# A nanobody against a Lachnospiraceae HxsD-like protein

An isoleucine, lying directly beside an arginine on a helix, marks this site on the HxsD-like protein from Lachnospiraceae. Around it are aromatic and charged helical residues and a stretch of loop. The binder was a nanobody, numbered here sequentially rather than by an antibody scheme. All structures and binding changes were computed, not measured.

Target sequence: MNRMTLQKEIYPKSAIEETIQAFSRIAKIHMEEEKENYYSLTFEQCLADPQRTMDEFGNYVLAETIRAAGGMYD

Starting nanobody: QVQLVESGGGLVQPGGRLRLSCAASGFTSSIVYMQWYRQSPGTERELVAAIWIGSGSADYGDSVKGRFTISRDNAKTTVYLEMNSLKPEDTATYYCSADTGAGDYWGRGTQVTVSS

Folding the sequences together gives this model.
Amino acid sequence: MNRMTLQKEIYPKSAIEETIQAFSRIAKIHMEEEKENYYSLTFEQCLADPQRTMDEFGNYVLAETIRAAGGMYD
Amino acid sequence: QVQLVESGGGLVQPGGRLRLSCAASGFTSSIVYMQWYRQSPGTERELVAAIWIGSGSADYGDSVKGRFTISRDNAKTTVYLEMNSLKPEDTATYYCSADTGAGDYWGRGTQVTVSS
Repeated sequence: MNRMTLQKEIYPKSAIEETIQAFSRIAKIHMEEEKENYYSLTFEQCLADPQRTMDEFGNYVLAETIRAAGGMYD
Repeated sequence: QVQLVESGGGLVQPGGRLRLSCAASGFTSSIVYMQWYRQSPGTERELVAAIWIGSGSADYGDSVKGRFTISRDNAKTTVYLEMNSLKPEDTATYYCSADTGAGDYWGRGTQVTVSS
């Protein structure tokens, strides 16, 4: 099963949700929020290689997290 | 208006070369992934090539690996499909597609015909 984790301390939920939406045709993504310190995301039905899909997801969500943080310093 | 506009199709001899373009305009959401599909009459659409817009990483269908190259311009609004060593079995309507947070979008297609 193709899974990745994102630390709640680092990644705003809104950035993750936006990224899930952007990837909605690329993979079926389910987020579990019940763990104390992290979100767990499961990737199914990936159009492309699952590992590359997860890597690209991570890059996109990090960029969205940085964009949100940058707006806070204005 | 959101649009994907394909161009560059045509008639070419076996062994020939074509370059397809797909210009994206009117998008308010970031495009994550863009793809070229093709379809011949009586068949299902087949993924040809795809590119991650952010990183530029590309993926290819097995039937075109080594012959086709997908790329994007610096503004990340146009993707290209460079088609080399064309074969009659590459004859199809080629469609551009884009994945965004607002949904998926398709162009109207451009015809590629490879014939002697």

Each step mutated the parent, the best nanobody so far, and was compared with it.

## Step 1: V32M

Val32, in CDR1, rested against the target's Ala22, Phe23 and Tyr60. Methionine here brought a large predicted loss and was discarded. No reliable complex emerged, perhaps because the longer side chain overfilled a space suited to valine.

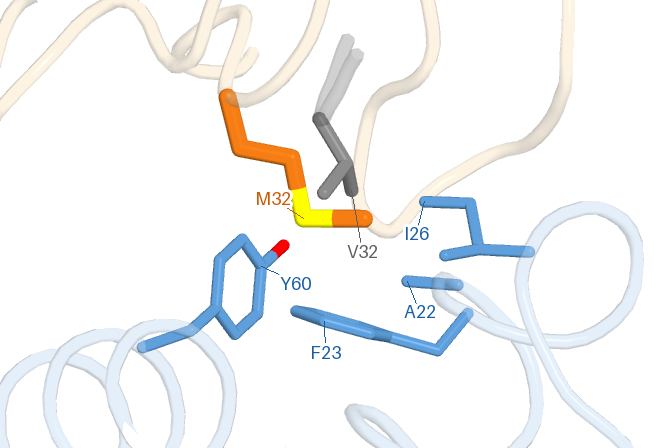
V32M near target Ala22, Phe23, Ile26 and Tyr60, with the old side chain gray, the new one orange and target residues blue. Dashes in these pictures mark polar contacts in a single prediction; only those that persist from model to model count as bonds in the text.

## Step 2: W52I and T100L

Trp52, in CDR2, lay across target Phe23, Ile26, Arg52, Thr53 and Glu56, while Thr100, in CDR3, grazed Gln21 and Ala22. Computed binding went down sharply, and the parent stayed. The variant could not be placed with confidence. Isoleucine probably covered too little of the indole's footprint, although Leu100 may have contributed.

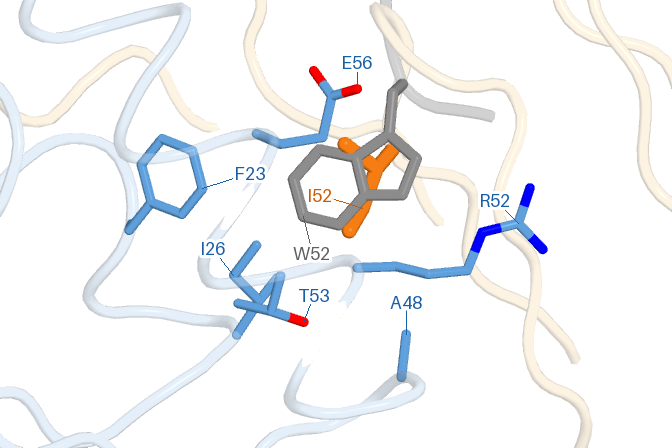
W52I amid target Phe23, Ile26, Arg52, Thr53 and Glu56.

## Step 3: W52E and G101F

The same tryptophan was mutated along with Gly101, which only brushed target Gln21 and Ala22. The predicted effect was strongly negative, and both were dropped. With no trustworthy pose, either a carboxylate on nonpolar surface or new bulk in CDR3 could have been responsible.

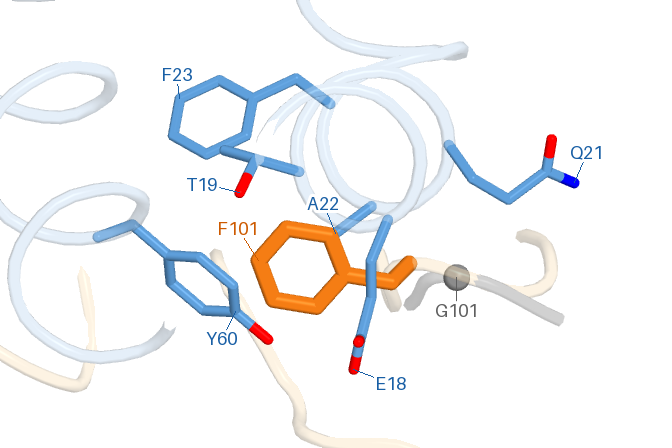
G101F near target Gln21 and Ala22, with the variant laid onto the parent's pose.

## Step 4: W52Q

Glutamine alone replaced the indole that spanned target Phe23, Ile26 and their neighbors. This was predicted to impair binding severely and was rejected. The binding mode became uncertain, suggesting that a flexible amide could not substitute for a broad ring.

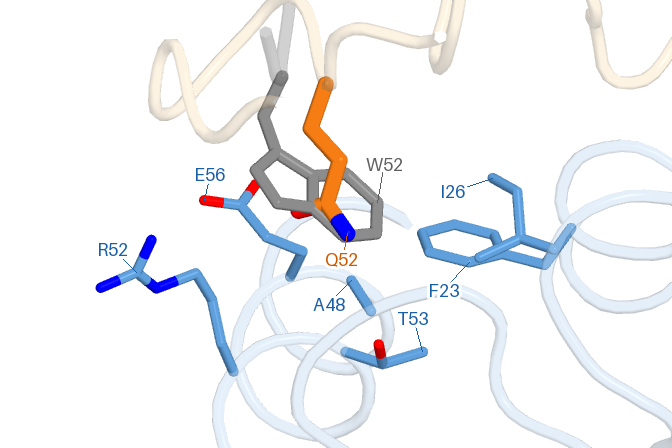
W52Q amid target Phe23, Ile26, Arg52, Thr53 and Glu56.

## Step 5: W52V, A98D, D99F and T100S

Trp52 changed together with part of CDR3. There Ala98 skimmed target Arg25, Asp99 formed a salt bridge with it and touched Ile26, and Thr100 grazed Gln21 and Ala22. A predicted loss left the parent in place. No dependable pose was found; losing the indole was a plausible cause, though not an isolated one.

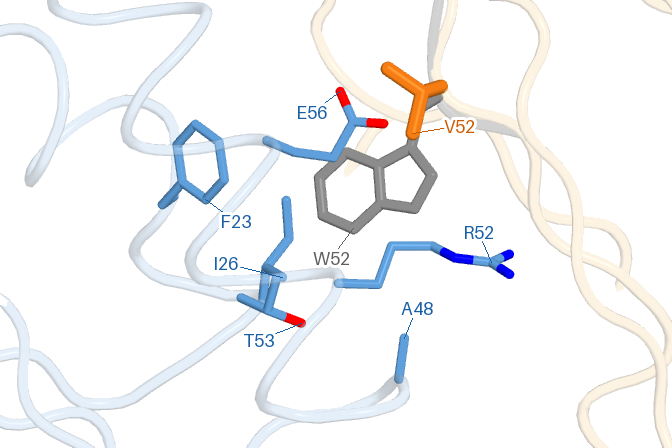
W52V near target Phe23, Ile26 and Glu56, with the variant laid onto the parent's pose.

## Step 6: V32I and W52Y

These conservative mutations altered the two residues that shared the target's Phe23. Computed binding fell steeply, and neither was kept. The complex was again poorly defined. Tyrosine may have been too small or isoleucine too large.

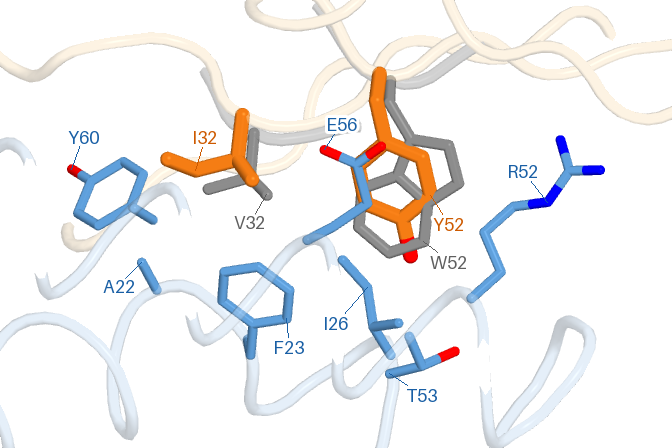
W52Y and V32I near target Ala22, Phe23, Ile26 and Tyr60.

## Step 7: D99H and T100S

Asp99 paired with target Arg25 and leaned on Ile26, while Thr100 lightly met Gln21 and Ala22. The predicted effect was positive, and this variant became the parent.

His99 gave up the salt bridge and settled against target Ile26 and Leu47, and Ser100 brushed Ala22 and Arg25. The nanobody's Tyr33 also reached Leu47, while Val32 left Tyr60 and Ser97 lost its hydrogen bond to Arg25. Better cover of nonpolar surface probably outweighed these losses, although the mutations were not tested separately.

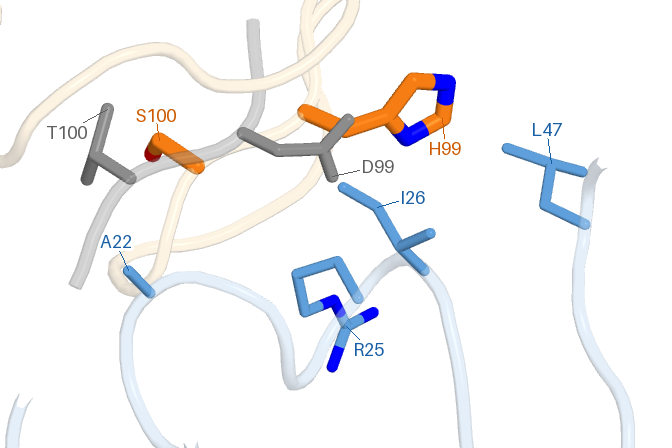
D99H and T100S beside target Ala22, Arg25, Ile26 and Leu47.

## Step 8: S100V

Ser100 made only glancing contact with target Ala22 and Arg25. Valine was predicted to impair binding, so serine stayed. Val100 grazed only Ala22, and Val32 regained target Tyr60. These small shifts did not explain the loss.

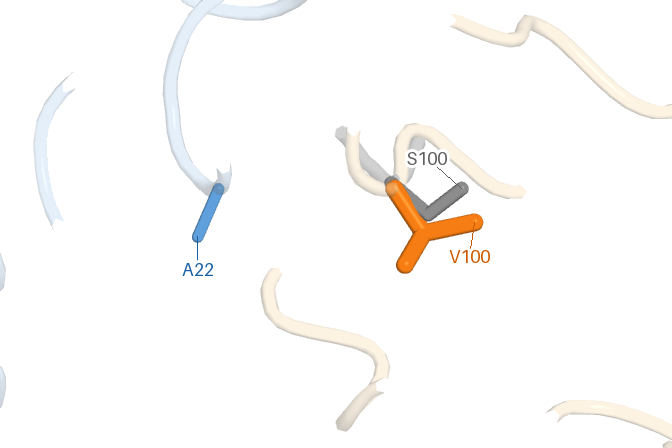
S100V beside target Ala22.

## Step 9: S30T and Y33T

In CDR1, Ser30 touched and hydrogen-bonded to target Tyr60, and Tyr33 covered Ile26, Leu47 and Ala48. The pair produced a large predicted loss and was set aside. No convincing complex remained. Removing the ring seemed the likelier cause, but Thr30 could not be excluded.

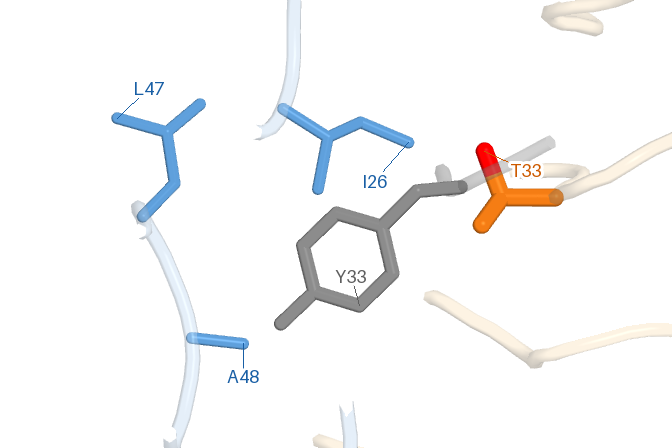
Y33T near target Ile26, Leu47 and Ala48.

## Step 10: S57R and G101S

Ser57, in CDR2, hydrogen-bonded to the target's Arg52, and Gly101 skirted Gln21, Ala22 and Ser24. Computed binding was essentially unchanged, and the parent was retained. Ser101 rested on target Gln21. Arg57 formed a salt bridge with Glu56 but approached the positive Arg52, so attraction and repulsion may have cancelled.

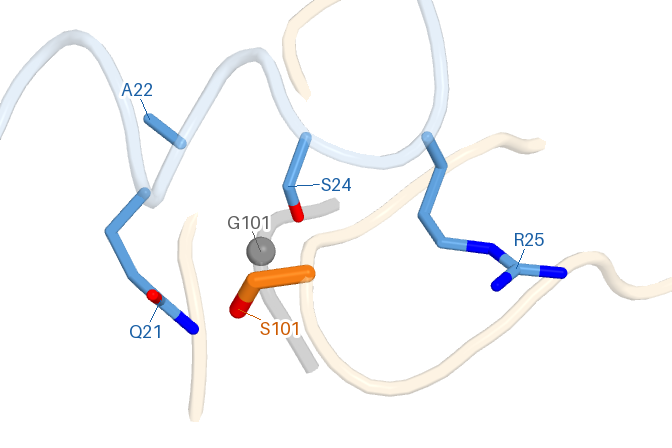
G101S near target Gln21, Ala22, Ser24 and Arg25.

## Step 11: Y33H

Histidine took the place of the tyrosine over target Ile26, Leu47 and Ala48. The predicted effect was heavily negative, and tyrosine remained. The pose became unreliable, possibly because a smaller, more polar ring matched this aliphatic patch poorly.

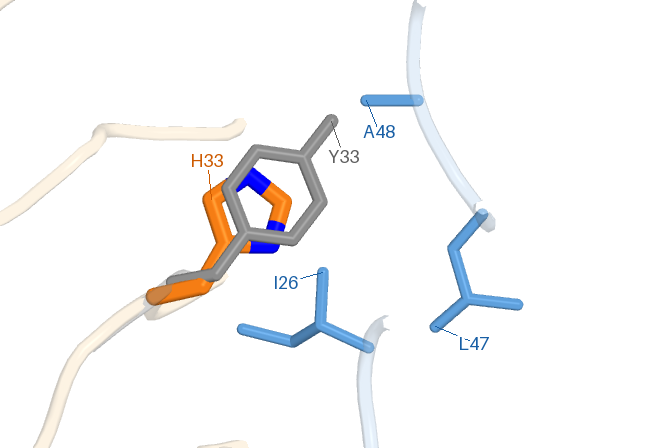
Y33H near target Ile26, Leu47 and Ala48.

## Step 12: D104T

Asp104, in CDR3, lay against target Arg25 and formed a salt bridge with it. Threonine gave a predicted gain and was carried forward. Thr104 hardly reached the arginine, so no new contact explained the result. The ion pair may not have repaid the cost of stripping water from its charges.

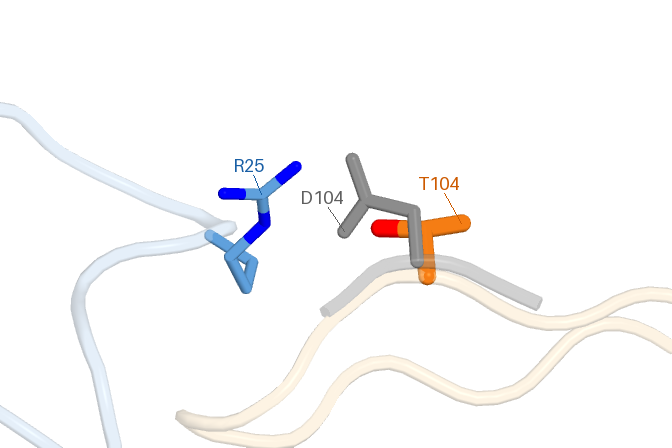
D104T beside target Arg25.

## Step 13: Y33N

Tyr33, here resting on target Ile26 and Leu47, became asparagine. Computed binding dropped far below the parent's, and the mutation was rejected. No credible pose resulted, consistent with a need for a large nonpolar face at this position.

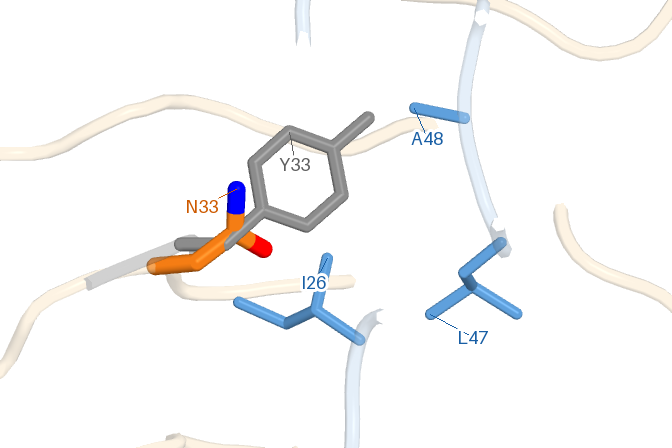
Y33N near target Ile26, Leu47 and Ala48.

## Step 14: M34T and G54R

Neither Met34 in CDR1 nor Gly54 in CDR2 made lasting contact with the target. Their mutations were predicted to improve binding, and both entered the parent. Thr34 still made none, whereas Arg54 lay along target Tyr60 and Ala63 and formed a salt bridge with Glu64. This extension of the interface was the likely benefit, although an indirect effect of Thr34 remained possible.

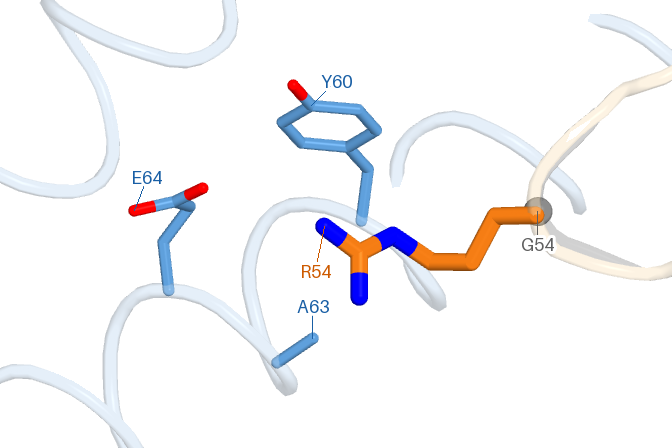
G54R against target Tyr60, Ala63 and Glu64.

## Step 15: R54F

Arg54 joined nonpolar contact at target Tyr60 and Ala63 to charge pairing at Glu64. With phenylalanine, computed binding went down, so arginine was kept. Phe54 touched Asn59, Tyr60 and Ala63 but could form no salt bridge. The nanobody's Val32 also lost Ile26, and Trp52 lost Phe23, suggesting that the rigid ring disturbed the central fit.

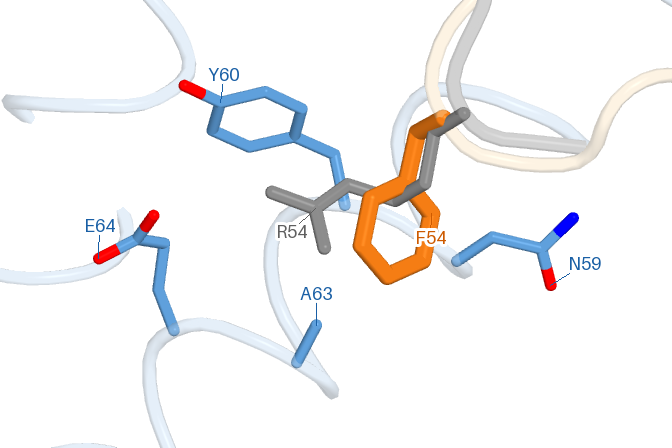
R54F near target Asn59, Tyr60, Ala63 and Glu64.

## Step 16: S29D, Y33F, S55T and S57N

Ser29 had no persistent target contact, and Tyr33 covered Ile26, Leu47 and Ala48. Ser55 and Ser57 hydrogen-bonded to target Glu56 and Arg52, respectively. Together the mutations yielded a predicted gain and formed the new parent.

Asp29 stayed clear of the target, and Phe33 preserved the ring's contacts without a hydroxyl. Thr55 kept the hydrogen bond and added packing against Glu56 and Asn59, while Asn57 switched its hydrogen bond to Glu56. Fuller engagement of that glutamate may have helped, but no single mutation could be credited.

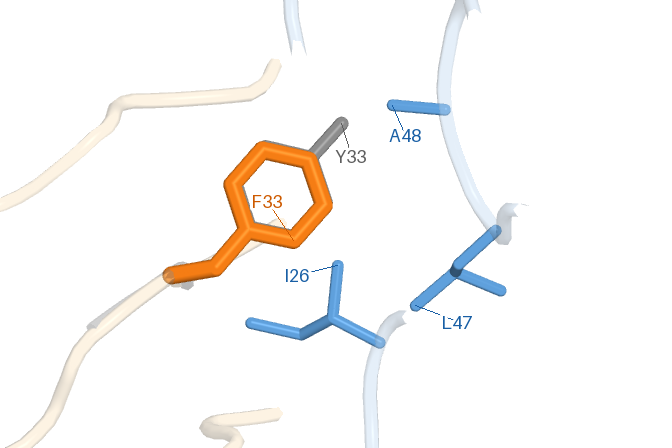
Y33F against target Ile26, Leu47 and Ala48.

## Step 17: T55V

Thr55 hydrogen-bonded to target Glu56 and pressed against it and Asn59. The predicted effect of valine was negative, and threonine stayed. Val55 retained only Asn59. Because the two side chains have nearly the same shape, the missing hydroxyl was the probable cause.

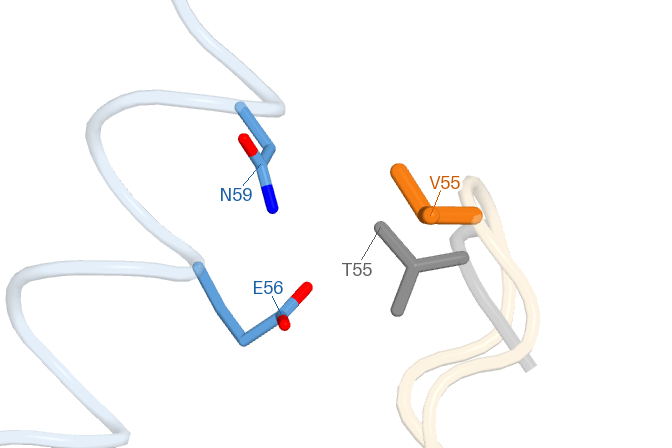
T55V beside target Glu56 and Asn59.

## What the target wants

The best design came from step 16 and carried S29D, Y33F, M34T, G54R, S55T, S57N, D99H, T100S and D104T. Its modelled interface was confident, and its predicted binding far exceeded that of the start.

Final nanobody: QVQLVESGGGLVQPGGRLRLSCAASGFTDSIVFTQWYRQSPGTERELVAAIWIRTGNADYGDSVKGRFTISRDNAKTTVYLEMNSLKPEDTATYYCSAHSGAGTYWGRGTQVTVSS

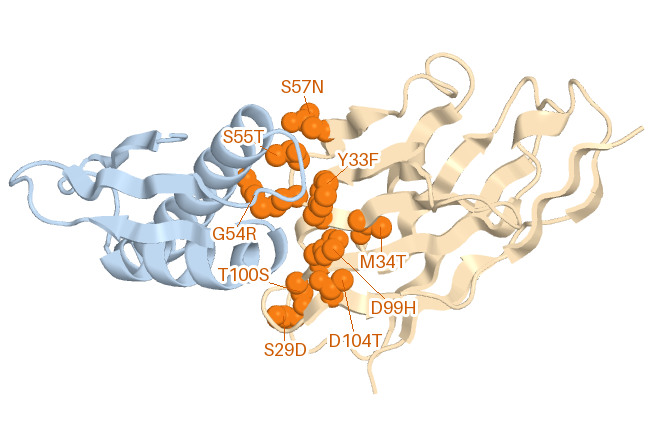
The final complex, with the target pale blue, the nanobody pale orange and side chains that differ from the start as orange spheres.

The predictions favored a nonpolar center around target Ile26, built from the nanobody's Val32, Phe33, Trp52 and His99, with Gln35 also touching Leu47. Position 32 suited a compact valine, position 33 a six-membered aromatic ring, and position 52 tryptophan.

At the rim, they favored a hydroxyl at position 55 for target Glu56, accompanied by Asn57, while Asp59 paired with target Arg52. Arginine suited position 54, beside Tyr60 and Ala63, although its salt bridge to Glu64 was absent from the final model. Target Arg25 needed no acidic partner in CDR3 and was ultimately held by backbone hydrogen bonds from Gly101 and Ala102.

The predictions argued against replacing Trp52, lengthening Val32, placing smaller polar residues at 33, or using phenylalanine at 54 or valine at 55 or 100.